# Side-chain replacements in a minibinder for an Emticicia TRASH domain protein

The target was a TRASH domain-containing protein from Emticicia: MLLAGQAAALQQTPTAQQAQPEEAQKDPVCGMKVKKDAKFRSVHREKEHLFCSKSCKERFDSNPEKYVKK

The starting design was a helical minibinder of 94 residues: SMRAIQLEAVSVMRNIVNDFIRRGGTKKAAGDSIDRIHAAAGKIASKNNLSIEEQQVIMSLADDVVPAIGKAAKTGNPKIAERAVDRAEAKVNS

The site on the target combined loop residues (Val29, Cys30, Met32, Lys33, Lys35, Cys52, Ser53) with helical ones (Ser55, Cys56, Glu58, Arg59, Lys66, Tyr67). The binder's second helix lay against target Val29, Cys56 and Arg59, while its third helix and the loop before it covered target Met32 and Lys33.

All structures and effects on binding described here came from a computer model's assessment, not from experiment. Each variant was made from, and compared with, the parent sequence, meaning the best design up to that point. Replacements always refer to the binder.

## The second and third helices

Variant 1 combined D35W, H38V and G42Q, and was far less likely to bind, by the model. No reliable pose emerged. Binder Asp35 had formed salt bridges with target Arg59 and Lys66 and a hydrogen bond with Tyr67, a network that uncharged tryptophan could hardly reproduce. Valine also had less reach than binder His38, which had rested against target Val29, Ser55, Cys56 and Arg59.

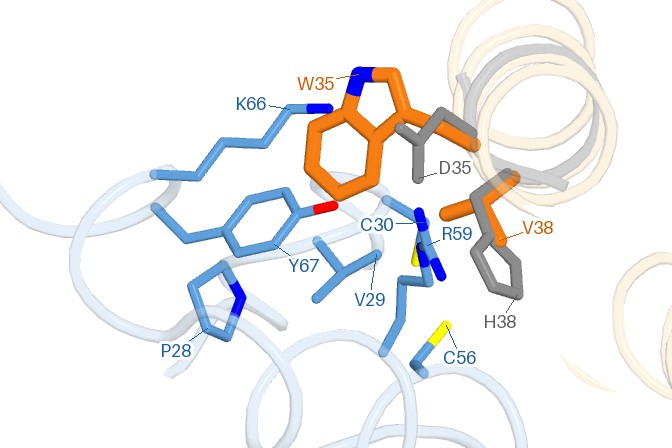
H38V and D35W on the parent's pose near target Val29, Cys56, Arg59, Lys66 and Tyr67, with old side chains gray, new ones orange and target residues blue. The close-ups each come from a single predicted structure, whose polar contacts are dashed; only those that persist from model to model count as bonds in the text.

A45P, I58V and M59R, in variant 2, were predicted to weaken binding greatly, and the model could not place the binder with confidence. All three original residues had touched target Met32, with binder Met59 also reaching Cys30, Cys52, Ser53 and Cys56. Proline may have distorted the second helix, and arginine put a charge against a largely nonpolar patch.

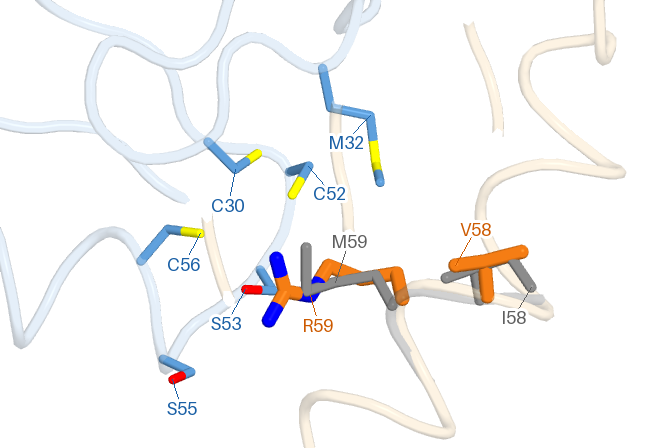
M59R and I58V beside target Cys30, Met32, Cys52 and Cys56.

Variant 3 carried D63N and G70K. It was predicted to bind better and became the parent sequence. Binder Gly70 had made no lasting contact, whereas Lys70 formed a salt bridge with target Glu58. That pairing plausibly outweighed the losses: binder Asn63 lacked the aspartate's hydrogen bond to target Ser55, and binder Met59 and Val66 eased away from target Ser53 and Ser55, respectively.

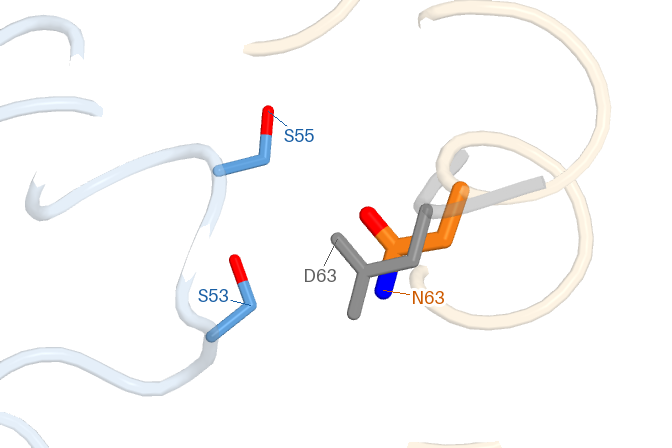
D63N beside target Ser53 and Ser55.

## The first helix and outlying positions

With L7R, G25V and P67L, variant 4 ranked better, and all three replacements were carried forward. None of these positions held a contact with the target before or after, so contacts did not explain the gain. Removing a proline from the third helix may have steadied the binder's fold.

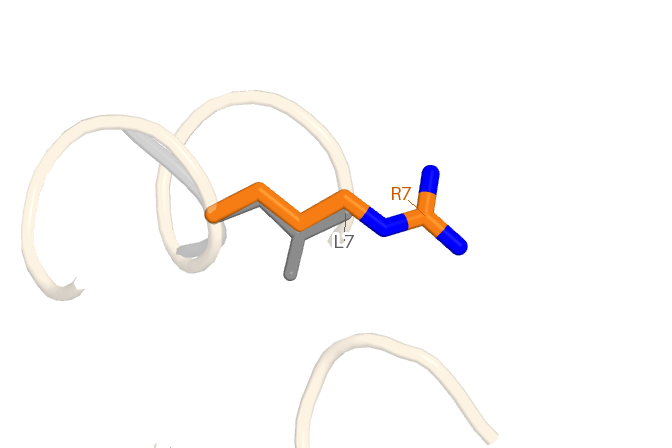
L7R, with no target residue close enough to be drawn.

## Across the target's loop and helical residues

Variant 5 introduced S51N, Q55E and V66A, and was predicted to bind far worse. Binder Gln55 had lain against target Met32 and Lys33, hydrogen bonding to the Lys33 backbone. The binder now adopted a different pose, in which its Glu55 paired with target Arg59 and Lys66 and bonded to Tyr67. New salt bridges did not compensate for leaving the original arrangement.

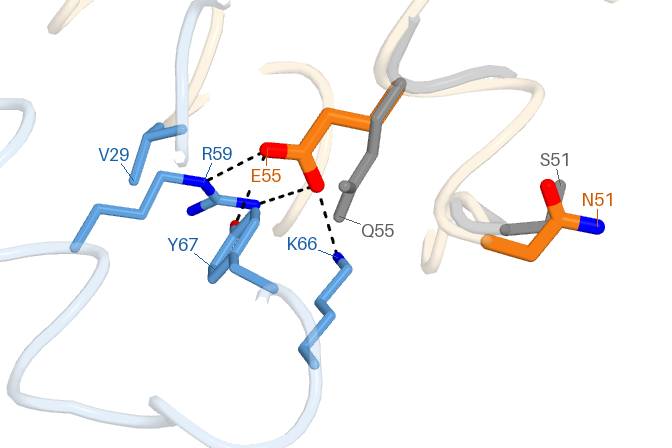
Q55E and S51N, with the old binder laid onto the new pose, near target Arg59, Lys66 and Tyr67.

H38R, N63D and K70R made variant 6 much less likely to bind, by the model, which found no dependable pose. N63D merely restored the starting residue, and K70R kept the charge that had paired with target Glu58. The likelier problem was binder Arg38, a long cation in a partly nonpolar spot beside the target's own Arg59.

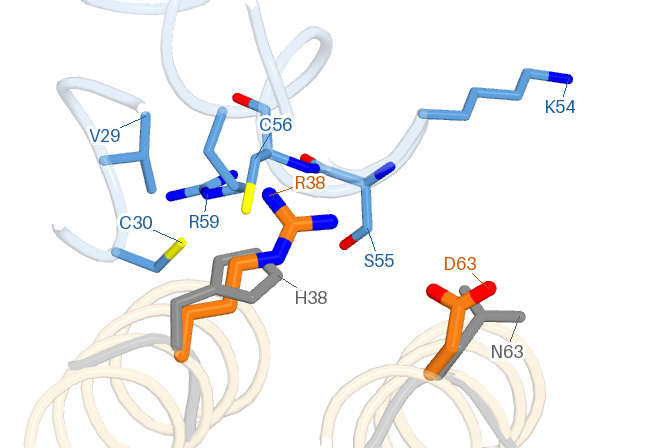
H38R and N63D on the parent's pose near target Val29, Ser55, Cys56 and Arg59.

Variant 7, with N49E, L50F and Q55E, ranked worse. The pose shifted again, and binder Glu55 once more engaged target Arg59, Lys66 and Tyr67. The backbone at binder position 50 bonded to target Lys66 instead of Lys33, while position 49 lost its faint contact with Lys33.

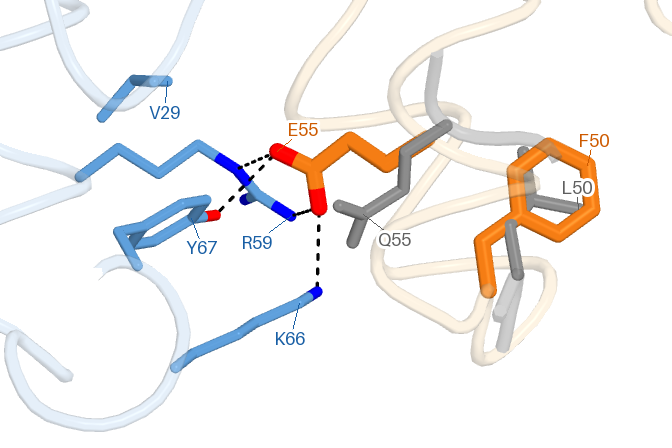
Q55E and L50F, with the old binder laid onto the new pose, near target Arg59, Lys66 and Tyr67.

In variant 8, D35F, A45M and L50Y were predicted to weaken binding sharply. The pose was too uncertain to read. Phenylalanine offered neither the charge nor the hydrogen bonding of binder Asp35, and methionine may have crowded the place where binder Ala45 had met target Met32.

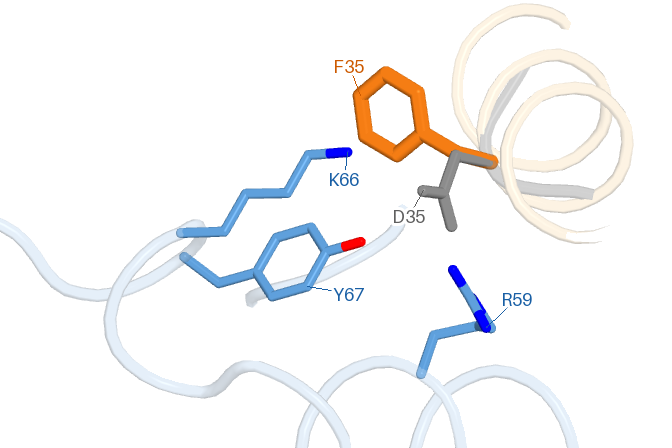
D35F on the parent's pose beside target Arg59, Lys66 and Tyr67.

Variant 9 brought together D35Y, Q55M and K70R and ranked far worse, also without a credible pose. Tyrosine could form hydrogen bonds but could not replace the salt bridges to target Arg59 and Lys66. Methionine removed the amide with which binder Gln55 had held the target's Lys33 backbone, so polar anchors at both ends of the site were probably lost.

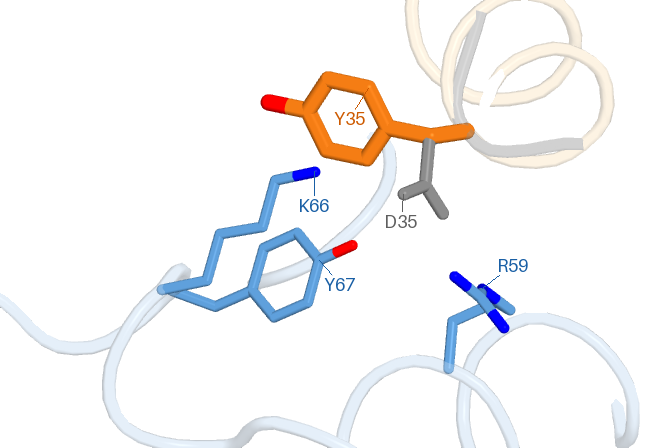
D35Y on the parent's pose beside target Arg59, Lys66 and Tyr67.

A45S and Q55E, in variant 10, were predicted to weaken binding greatly. In an altered pose, binder Ser45 had left target Met32 and only grazed Lys66, and binder Glu55 again joined target Arg59, Lys66 and Tyr67. The same move with different accompanying replacements suggested that the glutamate drew this part of the binder toward the basic patch.

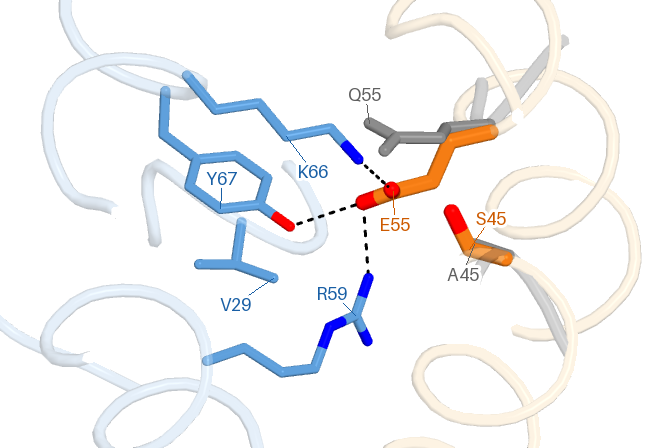
Q55E and A45S, with the old binder laid onto the new pose, near target Arg59, Lys66 and Tyr67.

Variant 11 contained I52L, Q55L and I58W. It was predicted to bind much worse, and its placement was unresolved. Binder Ile52 had leaned on target Lys33 and Lys35, and binder Ile58 on target Met32. Tryptophan may have been too bulky there, and leucine at binder position 55 could not make the glutamine's hydrogen bond.

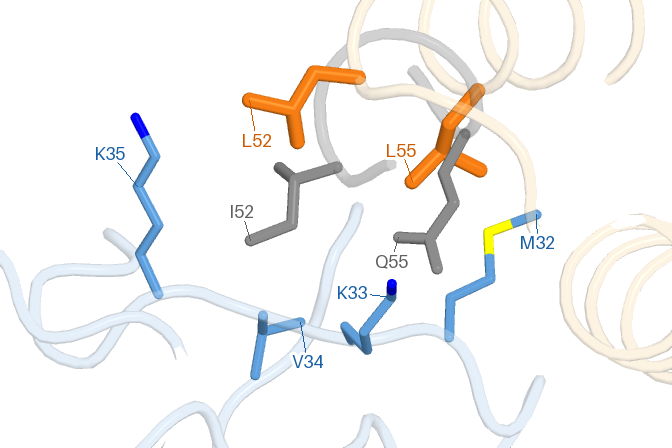
I52L and Q55L on the parent's pose beside target Met32, Lys33 and Lys35.

## Around target Val29 and the cysteines

N18D, H38I and M59H left variant 12 far less likely to bind, by the model, with no trustworthy pose. Binder Asn18 had been outside the interface. Histidine was a rigid, polar substitute for binder Met59 against target Cys30, Met32 and Cys52, and isoleucine, branched close to the backbone, may have fitted poorly at binder position 38.

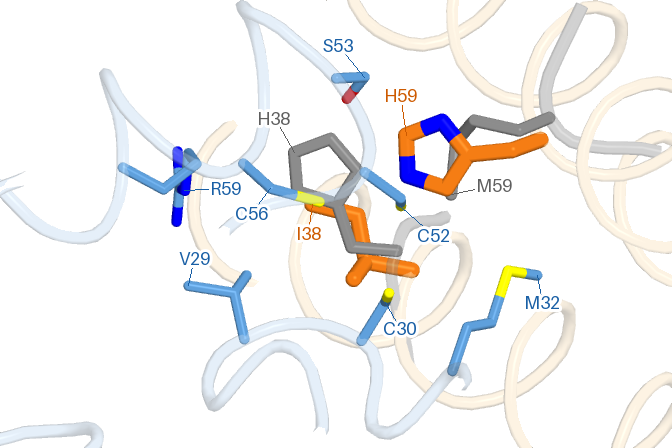
M59H and H38I near target Val29, Cys30, Met32, Cys52 and Cys56.

Variant 13 combined I34Q, H38L and N49D. It was predicted to bind better and became the parent sequence. Binder Leu38 kept the histidine's contacts with target Val29, Ser55, Cys56 and Arg59, though not its hydrogen bond to Ser55. Binder Gln34 still lay against target Arg59, and Asp49 stayed clear of the target.

Hydrogen bonds also formed from binder Asn63 to target Ser55 and from the binder's Gly31 backbone to target Arg59. Leucine may have seated the helix more snugly, but its share of the gain was not isolated.

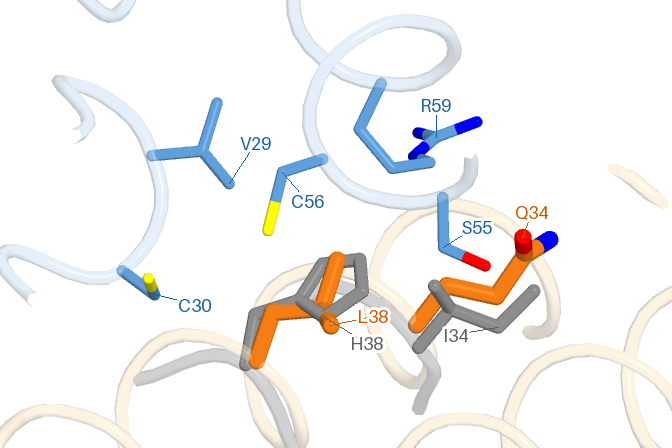
H38L and I34Q beside target Val29, Ser55, Cys56 and Arg59.

## The binder's outer surface

Variant 14, with R7K and A72S, ranked about the same, so the parent sequence was kept. Neither position engaged the target in either design, and both replacements were chemically mild.

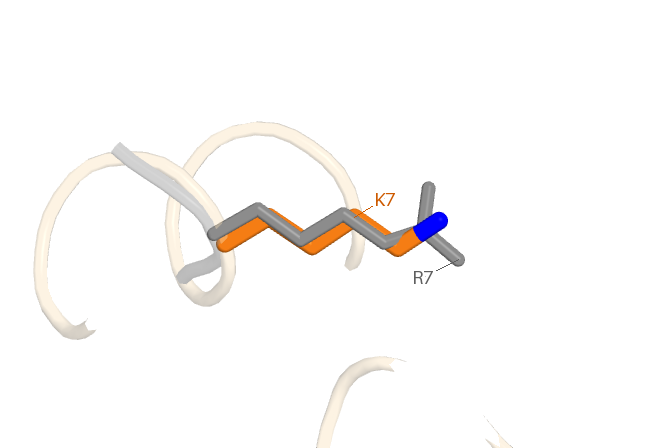
R7K, with no target residue near enough to be drawn.

## From the center of the site to its edges

L38E, S51V and I58R were predicted to weaken binding severely in variant 15, for which no pose was convincing. Charges replaced binder Leu38, beside target Val29 and Cys56, and binder Ile58, beside target Met32. Burying them was probably costly, even with target Arg59 near the glutamate.

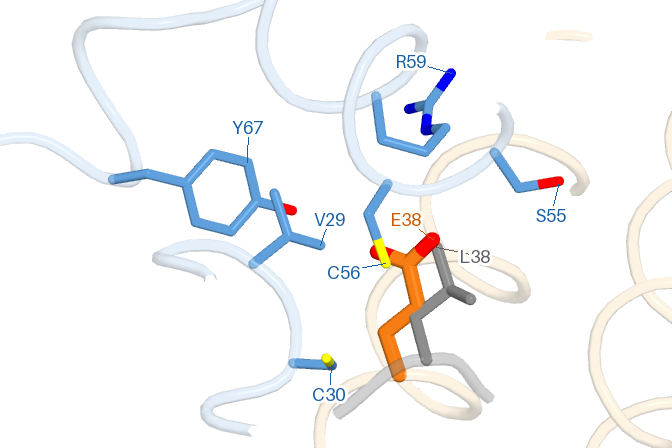
L38E on the parent's pose beside target Val29, Cys56 and Arg59.

Variant 16 carried L38M, Q55I and K70L and ranked far worse, with the binder's position uncertain. Methionine was a conservative substitute for leucine. The other replacements removed the groups that had bonded to the target's Lys33 backbone and paired with its Glu58, so the result said little about methionine itself.

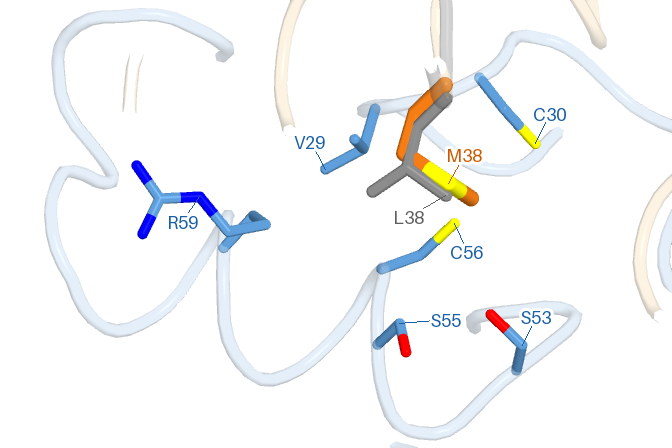
L38M on the parent's pose beside target Val29, Ser55, Cys56 and Arg59.

With L38P, A41S and K70S, variant 17 was predicted to bind far worse and yielded no firm pose. Proline probably disrupted the second helix at the center of the interface, and serine at binder position 70 could not form the salt bridge to target Glu58. Binder Ala41 had only brushed target Met32.

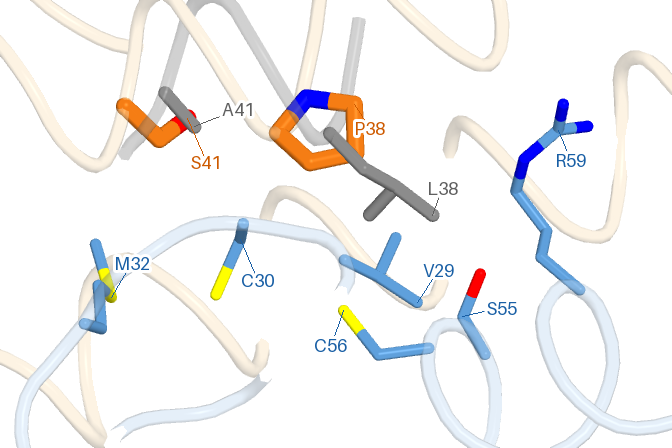
L38P and A41S near target Val29, Met32, Cys56 and Arg59.

Variant 18 introduced Q55S, M59K and K70E, and was much less likely to bind, by the model. Binder Ser55 only skimmed target Met32, binder Lys59 kept target Met32 and Cys52 but lost Cys30 and Ser53, and binder Glu70 no longer paired with the now like-charged target Glu58. The loosening spread: binder Leu38 parted from target Ser55 and Arg59, and binder Leu50 lost its backbone bond to target Lys33. A new hydrogen bond from binder Gln34 to target Arg59 did not offset this.

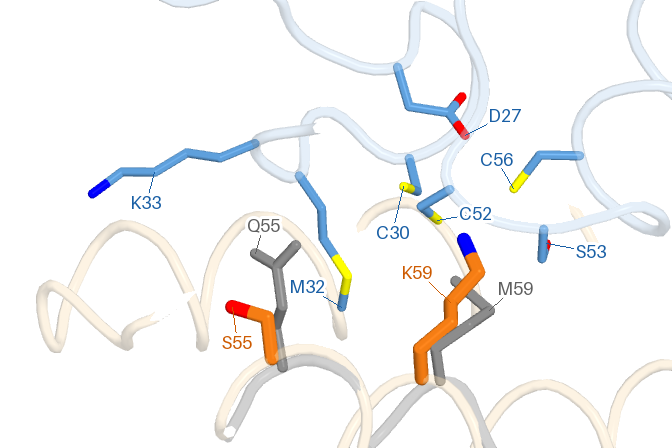
M59K and Q55S near target Cys30, Met32, Lys33 and Cys52.

A45V and S51M, in variant 19, were predicted to weaken binding greatly. Binder Val45 still touched target Met32, but position 51 lost its slight contact with target Lys33. Binder Leu50 also lost its backbone bond to target Lys33, binder Gln55 its packing against that lysine, and binder Ile52 its contact with target Lys35. Either larger side chain may have pushed this end of the binder off the target's loop.

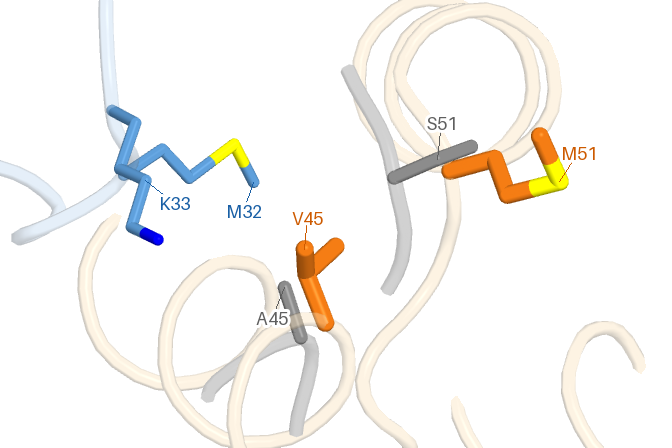
A45V and S51M beside target Met32 and Lys33.

## What the target wanted from a binder

Variant 13 was the best design overall. It ranked far better than the start, had a confidently predicted interface, and carried L7R, G25V, I34Q, H38L, N49D, D63N, P67L and G70K.

Its sequence was: SMRAIQREAVSVMRNIVNDFIRRGVTKKAAGDSQDRILAAAGKIASKNDLSIEEQQVIMSLANDVVLAIKKAAKTGNPKIAERAVDRAEAKVNS

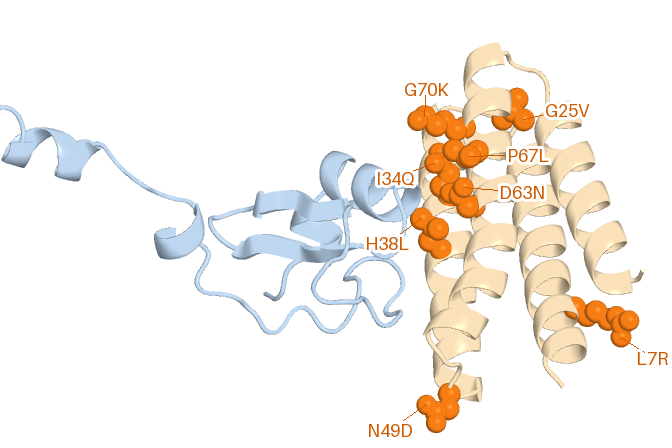
The whole final complex, with the target pale blue, the binder pale orange and side chains that differ from the start as orange spheres.

The predictions favored a nonpolar center held by polar anchors, although every variant changed several residues and the preferences at single positions remained inferences. At the center, they favored binder Leu38 against target Val29 and Cys56, and binder Met59 against target Cys30, Met32 and Cys52. Small Ala45 and aliphatic Ile58 on the binder completed the cover of target Met32.

Around that center, they favored acidic Asp35 for target Arg59, Lys66 and Tyr67, basic Lys70 for target Glu58, and neutral Gln55 for the target's Lys33 backbone. Binder Gly31 and Gln34 supported the contact with target Arg59, Asn63 bonded to target Ser55, and Leu50 and Ile52 held the target's loop at Lys33 and Lys35.

The predictions argued against aromatic residues at binder position 35, charges at 38, 58 or 59, proline within the contacting helices, and extra bulk near position 45. Most consistently, they disfavored replacing binder Gln55, where glutamate came with a different, lower-ranked pose every time it was tried.